# Fitting an antibody Fv to an Acinetobacter Lar protein

A phenylalanine near the target's N terminus sits in a cradle of mostly aromatic side chains, with both antibody chains closing around it. The target is a Lar-family restriction alleviation protein from Acinetobacter, and the binder is an antibody Fv. All structures and binding effects here come from computation, not measurement.

Target sequence: MDFQNIIKARQAITDKHGTKKPQLTFGGEMPCPICDKGTLGYQISAVNGHINASCETEECVHWME

Starting Fv: VH: QVQLVQSGAEVKKPGASVKVSCKASGYTSANDFIHWVRQAPGQRLEWMGWILPEFGMTRYSQKFQDRVTITRDTSTTTAYMELSSLRSEDTAVYYCALMRVTDDGYTIDIWGQGTMVTVSS VL: DIVMTQSPDSLAVSLGERATINCKSSQSLLSSNVKKNALAWYQQKPGQPPNLLIYWESTRASGVPDRFSGSGSGTDFTLTISSLQAEDVAVYYCHQLYSSSTTFGGGTKVEIK

Computed backbone of the complex, before any changes:
């Protein structure tokens, strides 16, 4: 997995939602900043602010924190 | 500007643990990483792991994953590296380094001064 | 882990001559997004931490003299010092940052002949 793609996608999520942990765990989605064709789906944990994310384009980007 | 200042030298016996601190002074970003790299006398640089301090996310070298723990203080820009079950071959200088994320990618351009850890019986 | 293999282990070069250091990765370091190889070069002098010279294969870090250049083809990468100066005596390391588990090459010691 290309580390730059994870870093860039993660930064897009934190640019939208900030860096502080949410009061409630929630999910969201955005146009994928890596491939420009898929949707990046993600979840942000209220416990620790950790992000799990995956692009619908199979070989694009995904990670779990 | 950003500086990384590490804790002082340590002398330890085999089987003990050591915890080295790395304090960033100056501006850092929530998305910057702290890497830990060691170097035994006369030997190559050896990556040990990293932490994303704002979030506590870590990754460890396969070689060290059973013995290393990287943590941070959530109220400061301080990272810690703890190495357990020390052996004589763990005698090395331990560095922290800042990986800064920019629009053009990422680089490791700021290094701490290093912390000598000596393991001897 | 991506294995980084440097050659030679040591190199003696006369002042003003060209020094060439090679580094080979066990797999591609090409970032699909950046469209550059995630490879860095560091200089380390005795008793000092490493100092960044080159990042993303060929980009010179701020303050680094232009006699230092980086290049690559496929999985083979090169650091070139076009005209060796006395202050260039050091150990040089390549470093892949393509993987989240990054790895260094074994180092190349450069000396004056």
């Amino acid at each position: 997995m290309d580390f730059q793609n994870i870093i860039k996608a993660r930064q897009a999520i934190t640019d939208k939602h900030g860096t502080k942990k949410p009061q409630l765990t929630f999910g969201g989605e955005m146009p994928c900043p890596i491939c420009d064709k898929g949707t990046l789906g993600y979840q942000i944990s209220a416990v620790n602010g950790h992000i799990n994310a995956s692009c619908e384009t199979e070989e694009c980007v995904h990670w779990m924190e | 500007q950003v500086q990384l200042v590490q804790s002082g030298a340590e002398v330890k016996k085999p089987g003990a643990s050591v915890k080295v601190s790395c304090k960033a002074s100056g501006y850092t970003s929530a998305n910057d990483f702290i890497h830990w790299v060691r170097q035994a006398p006369g030997q190559r640089l050896e990556w040990m792991g990293w932490i994303l301090p704002e979030f506590g996310m870590t990754r460890y070298s396969q070689k060290f994953q059973d013995r290393v723990t990287i943590t941070r203080d959530t109220s400061t820009t301080t990272a810690y590296m703890e190495l357990s079950s020390l052996r004589s071959e763990d005698t090395a200088v331990y560095y922290c380094a800042l990986m800064r994320v920019t629009d053009d990618g990422y680089t490791i351009d700021i290094w701490g001064q290093g912390t000598m850890v000596t393991v001897s019986s | 882990d991506i294995v980084m293999t440097q050659s030679p282990d040591s190199l003696a070069v006369s002042l003003g001559e060209r020094a060439t250091i090679n580094c080979k990765s066990s797999q591609s370091l090409l970032s699909s997004n950046v469209k550059k190889n995630a490879l860095a070069w560091y200089q380390q002098k005795p008793g000092q931490p490493p100092n960044l010279l080159i990042y993303w294969e060929s980009t010179r870090a701020s303050g680094v003299p232009d006699r230092f250049s980086g290049s690559g083809s496929g999985t083979d990468f090169t650091l070139t010092i076009s005209s060796l100066q006395a202050e260039d005596v050091a150990v040089y390391y390549c470093h892949q940052l393509y993987s989240s588990s990054t790895t260094f090459g074994g180092g190349t010691k450069v000396e004056i002949k």

HC and LC mark the binder's heavy and light chains, each numbered sequentially rather than by an antibody convention. Residues without a chain label belong to the target.

That phenylalanine is F3, and at the start it touches HC F33, HC W50, HC M99, HC Y106 and LC S100. CDR-L1 meets D2, Q4, N5 and K8, while CDR-H1 and CDR-H2 reach farther along the helix to R10. Each round edits the current lead, initially this Fv.

## Round 1: HC 55 and HC 106

Changing F to Y at HC position 55 and Y to W at HC position 106 probably leaves predicted binding about as tight as before.

In CDR-H2, HC Y55 keeps R10 and the backbone hydrogen bond to H50 but trades T19 for E65. In CDR-H3, HC W106 still covers F3, Q4 and I7. The pose shifts, adding HC packing against F3, I6 and W63 while breaking CDR-L1 hydrogen bonds to D2 and N5. These changes may cancel, and the starting Fv stays.

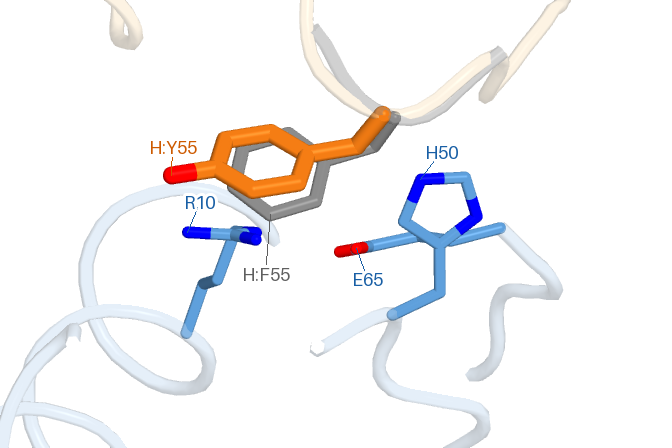
F to Y at HC position 55 near R10, H50 and E65, with the old binder laid onto the new pose, the old side chain gray, the new one orange and target residues blue. Only one of the repeated predictions is pictured each time, with dashes for its possible hydrogen bonds; the text follows the consensus of the predictions, so the two can differ.

## Round 2: LC 33

Taken alone, N to S at LC position 33 may well tighten modelled binding, and it gives us a new lead.

The asparagine in CDR-L1 hydrogen-bonds to K8. Serine instead bonds to N5 through both backbone and side chain, while resting against K8 and I34. Its shorter reach may seat the loop better. HC N31 also gains a bond to Q11, and HC Y106 a backbone bond to Q4, although some HC packing on F3, I7 and R10 goes.

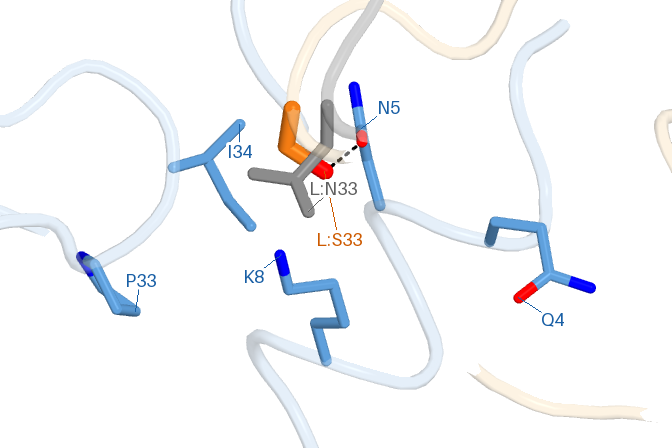
N to S at LC position 33, with target Q4, N5, K8, P33 and I34.

## Round 3: HC 57

The predicted effect on affinity of M to S at HC position 57 is beneficial, so the edit is kept.

Methionine in CDR-H2 merely leans on E65, whereas serine hydrogen-bonds to it. HC L52 regains R10 and HC M99 regains F3, while LC S33 lets go of I34. I suspect a compact residue fits better beside this acidic chain end, with size mattering as well as the bond.

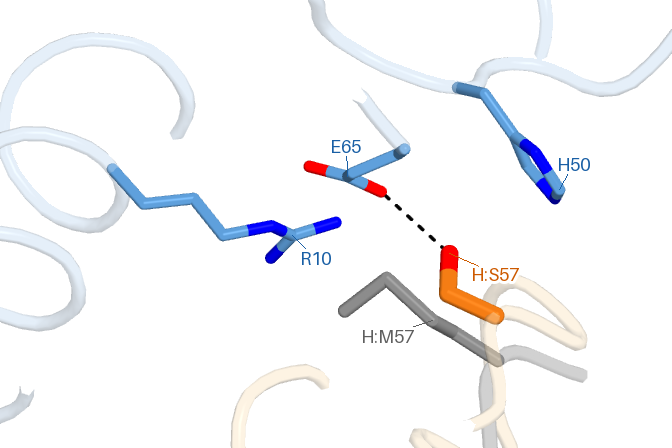
M to S at HC position 57, with target R10, H50 and E65.

## Round 4: HC 106

Taken on its own, Y to W at HC position 106 appears to disfavor predicted binding strongly.

Tyrosine lies against Q4 and I7 and makes a backbone bond to Q4. With tryptophan, no reliable pose emerges, so there are no new contacts to read. Round 1 tolerates the same indole with a companion edit, an earlier lead and a shifted pose, suggesting that its fit depends on context. Tyrosine stays.

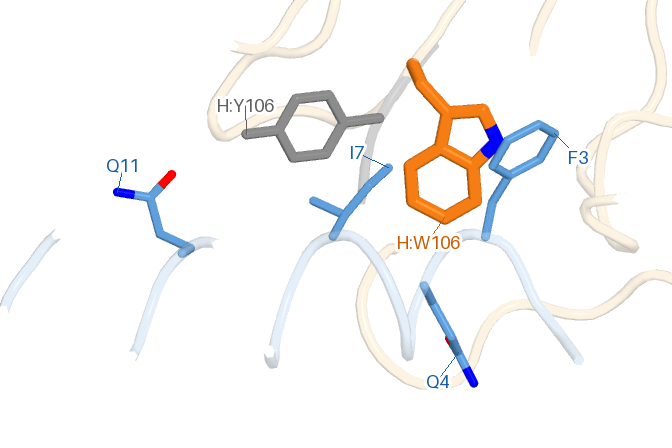
Y to W at HC position 106, with target F3, Q4, I7 and Q11.

## Round 5: HC 33 and LC 32

Let's talk about F to Q at HC position 33 with S to K at LC position 32. The pair badly hurts computed binding and is dropped.

In CDR-H1, phenylalanine covers F3 and I7, but glutamine only grazes F3. LC K32 retains the backbone bond to D2 and loses serine's bond to N5. A polar amide on a hydrophobic patch is a plausible culprit, though the two effects cannot be separated.

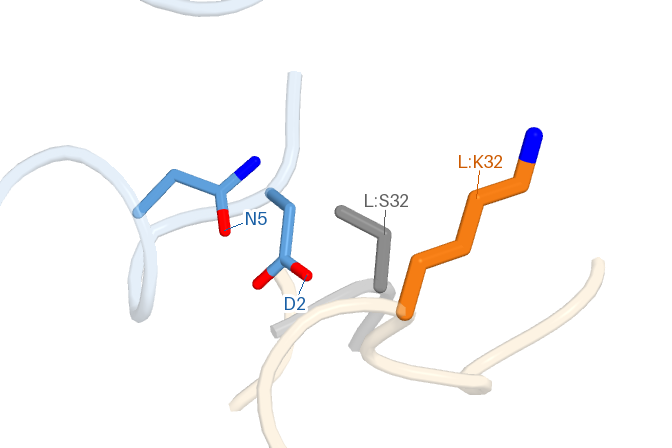
S to K at LC position 32, with target D2 and N5.

## Round 6: HC 106

With Y to R at HC position 106, predicted affinity falls far below that of the current lead, which stands.

Arginine preserves the backbone bond to Q4 and the contact with I7, but stops packing against Q4. Elsewhere, LC Y98 loses M1 and HC F55 picks up G49. A flexible cation seems a poor substitute for the phenol ring along a helix already carrying K8 and R10.

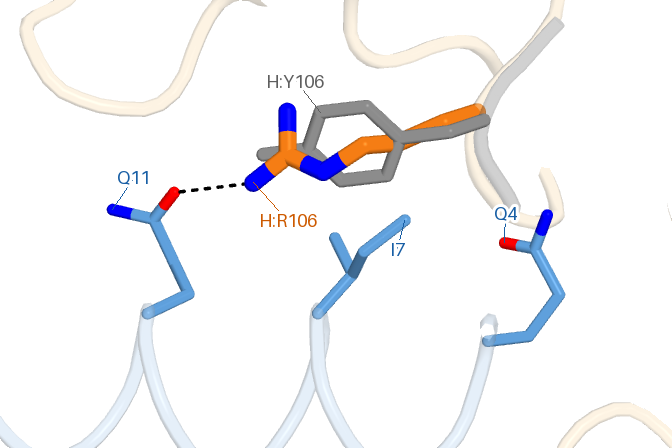
Y to R at HC position 106, with target Q4, I7 and Q11.

## Round 7: LC 56 and LC 100

Changing W to F at LC position 56 and S to E at LC position 100 probably leaves the modelled Fv binding more tightly. Both edits carry forward.

Each position keeps its partner: Q4 for LC F56 in CDR-L2, and F3 for LC E100 in CDR-L3. What is new is a hydrogen bond from HC R59 to the M64 backbone. The benefit may be indirect, and neither edit can claim it alone.

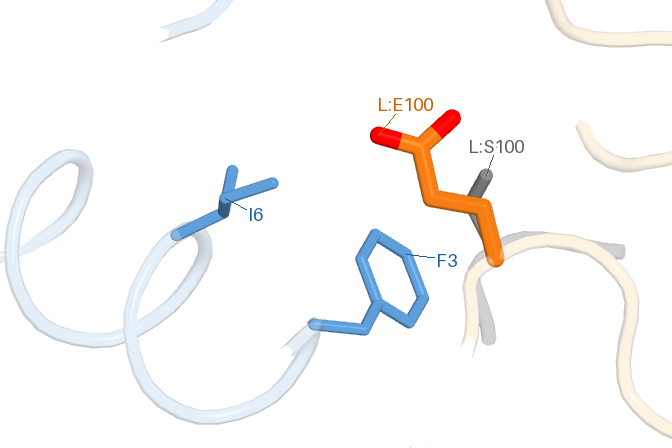
S to E at LC position 100, with target F3 and I6.

## Round 8: HC 59

By itself, R to F at HC position 59 may well match the current lead in predicted binding.

This CDR-H2 phenylalanine gives up the bond to M64 and finds no lasting partner, while LC E100 gains contact with I6. Either that bond is worth little or the new packing offsets it. The lead keeps arginine.

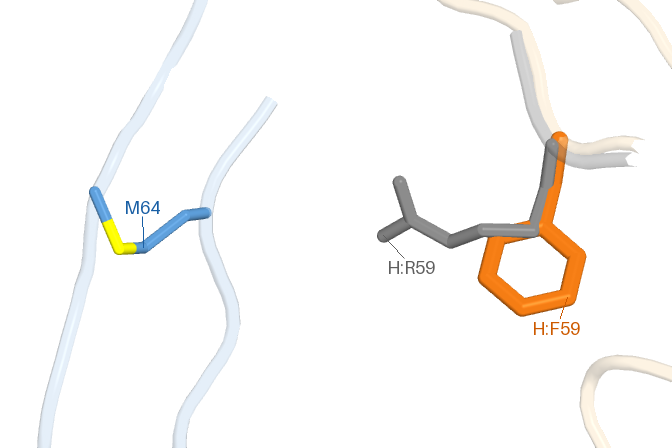
R to F at HC position 59, with target M64.

## Round 9: HC 56 and LC 31

The expected effect on affinity of G to D at HC position 56 plus S to D at LC position 31 is severely detrimental. Neither is kept.

In the current lead, HC G56 just brushes H50, and LC S31 bonds to D2 and touches Q4. The variant has no trustworthy pose. Aspartate could repel D2, and replacing glycine could strain CDR-H2, but both ideas are conjecture.

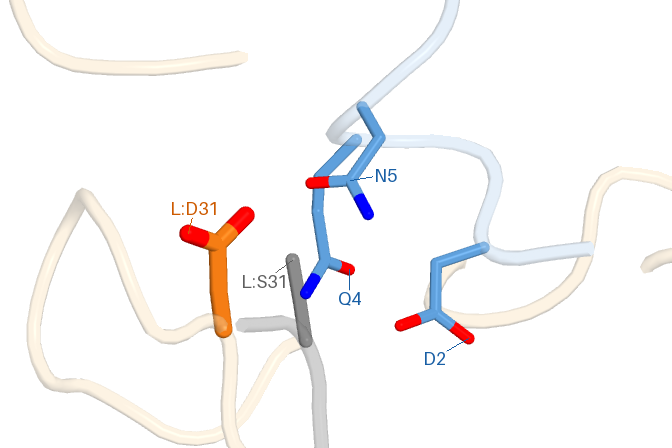
S to D at LC position 31, with target D2, Q4 and N5.

## Round 10: HC 57 and LC 33

Taken together, S to N at HC position 57 and S to L at LC position 33 appear to disfavor computed binding sharply, so both serines stay.

HC N57 still bonds to E65 and now touches H50. LC L33 keeps K8 and the backbone bond to N5, but has no hydroxyl for the side-chain bond. The link from HC R59 to M64 also goes. Added bulk or the missing hydroxyl could be responsible.

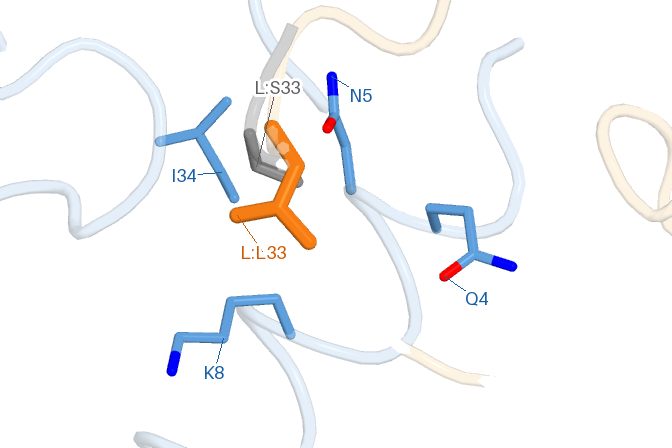
S to L at LC position 33, with target Q4, N5, K8 and I34.

## Round 11: LC 32 and LC 97

Consider S to Y at LC position 32 with L to F at LC position 97. Predicted binding hardly changes, and the current lead stands.

LC Y32 keeps the backbone bond to D2 and exchanges the N5 bond for packing against I34. In CDR-L3, LC F97 loses leucine's backbone bond to Q4. LC S33 gains packing on N5, while HC N31 loses its packing on Q11. It looks like an even trade.

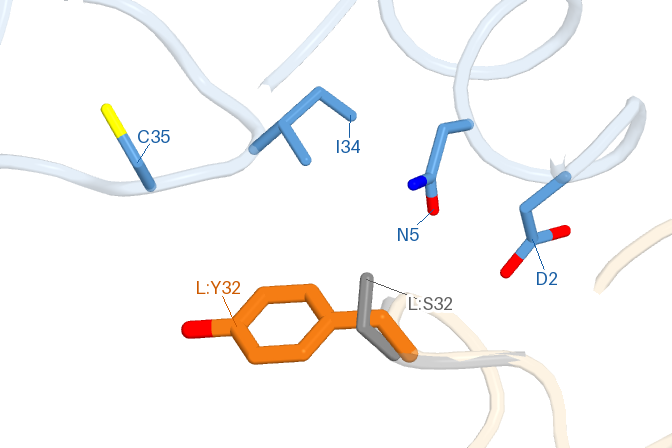
S to Y at LC position 32, with target D2, N5, I34 and C35.

## Round 12: HC 52 and HC 57

With L to M at HC position 52 and S to V at HC position 57, computed affinity roughly matches the current lead. Neither edit is adopted.

Methionine lies against R10 as leucine does. Valine cannot hydrogen-bond through its side chain, but touches both E65 and H50. HC N31 loses its bonds to R10, Q11 and T14, and the contacts do not explain why that costs so little.

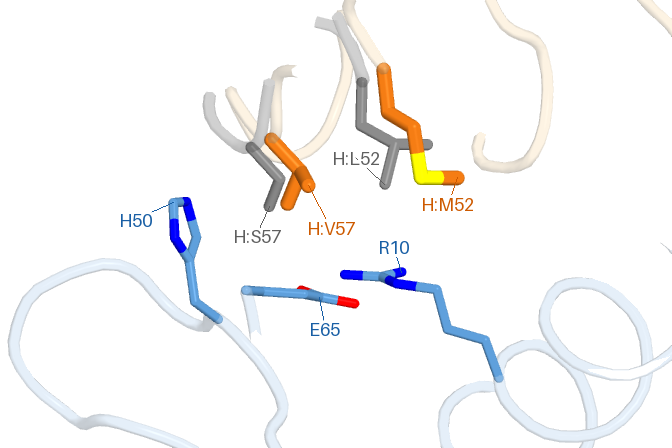
S to V at HC position 57 and L to M at HC position 52, with target R10, H50 and E65.

## Round 13: HC 52 and LC 33

Changing L to T at HC position 52 and S to A at LC position 33 probably leaves modelled binding much weaker. The pair is discarded.

Threonine scarcely reaches R10. Alanine nestles against Q4, N5 and K8 and keeps the backbone bond to N5, but loses the side-chain one. That loss echoes round 10 and points to the hydroxyl, although neither round isolates it.

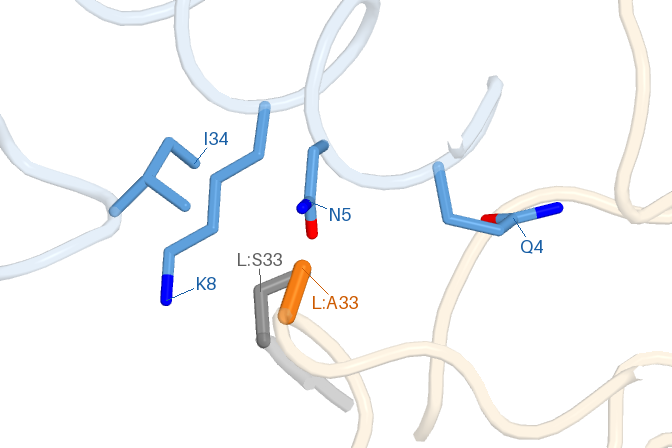
S to A at LC position 33, with target Q4, N5, K8 and I34.

## Round 14: HC 33 and LC 97

As a pair, F to I at HC position 33 and L to Y at LC position 97 may well tighten predicted binding. Both join the lead.

Isoleucine covers F3 and I7 as phenylalanine does and the glutamine of round 5 does not, so this patch seems to need hydrophobicity more than a ring. LC Y97 loses the backbone bond to Q4 and only skims F3 and Q4. The contacts leave the gain unexplained.

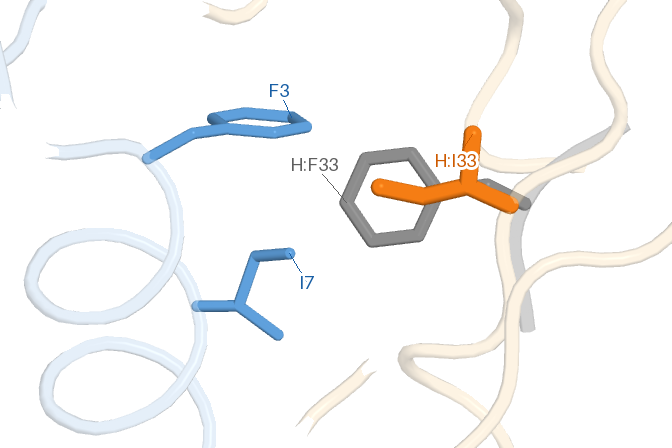
F to I at HC position 33, with target F3 and I7.

## Round 15: HC 31 and LC 98

The predicted effect on affinity of N to A at HC position 31 with Y to L at LC position 98 is detrimental, and the current lead holds.

Alanine cannot make asparagine's bonds to R10, Q11 and T14. LC L98 keeps D2 and the main-chain bond with F3 but loses M1, and HC Y106 loses a bond to Q11. Since round 12 tolerates losing those HC N31 bonds, the combined losses may be what matters.

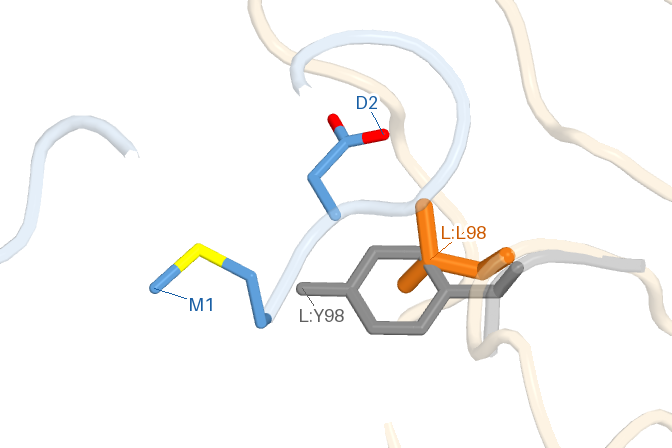
Y to L at LC position 98, with target M1 and D2.

## Round 16: HC 52

Taken on its own, L to K at HC position 52 appears to disfavor modelled binding heavily. Leucine stays.

Lysine still lies against R10, but brings a positive charge close to the guanidinium. LC Y98 also loses M1. Repulsion is the likeliest reading, given that neutral methionine is tolerated here in round 12.

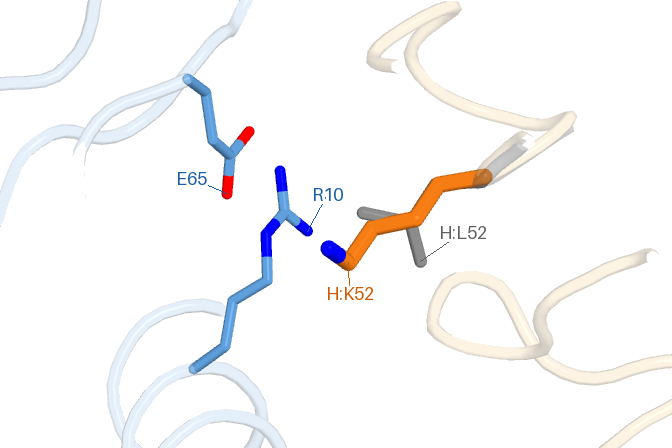
L to K at HC position 52, with target R10 and E65.

## What the target wants

The best design is the lead from round 14, predicted to bind far better than the start. It carries HC I33, HC S57, LC S33, LC F56, LC Y97 and LC E100.

Final Fv: VH: QVQLVQSGAEVKKPGASVKVSCKASGYTSANDIIHWVRQAPGQRLEWMGWILPEFGSTRYSQKFQDRVTITRDTSTTTAYMELSSLRSEDTAVYYCALMRVTDDGYTIDIWGQGTMVTVSS VL: DIVMTQSPDSLAVSLGERATINCKSSQSLLSSSVKKNALAWYQQKPGQPPNLLIYFESTRASGVPDRFSGSGSGTDFTLTISSLQAEDVAVYYCHQYYSESTTFGGGTKVEIK

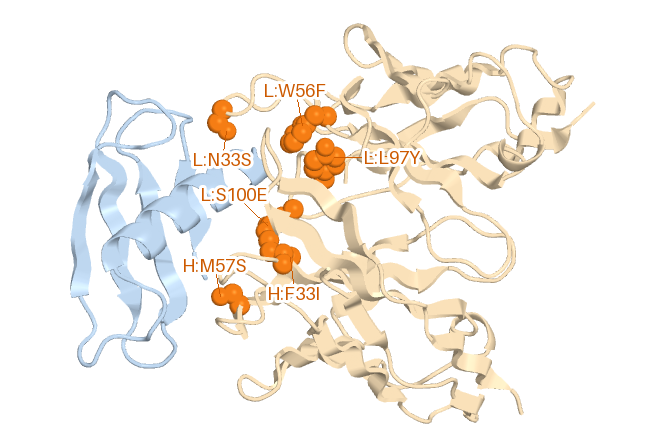
The whole final complex, with the target pale blue, the binder pale orange and side chains that differ from the start as orange spheres.

The predictions favor a hydrophobic cradle for F3 and I7, built from HC I33, HC W50, HC M99 and HC Y106, with LC Y98 holding the F3 backbone. In CDR-L1 they favor small hydroxyl side chains, LC S31 facing D2 and LC S33 facing N5. Around R10 they favor neutral packing from HC L52 and HC F55, with polar HC N31 alongside, and near E65 a compact residue at HC 57. HC 59 looks more forgiving.

They argue against positive charge at HC 52 or HC 106, and against tryptophan as a lone edit at HC 106. Less certainly, because the evidence comes from paired edits, they discourage a polar residue at HC 33, shorter side chains at HC 31 or HC 52, aspartate at HC 56 or LC 31, and removing the hydroxyl at LC 33.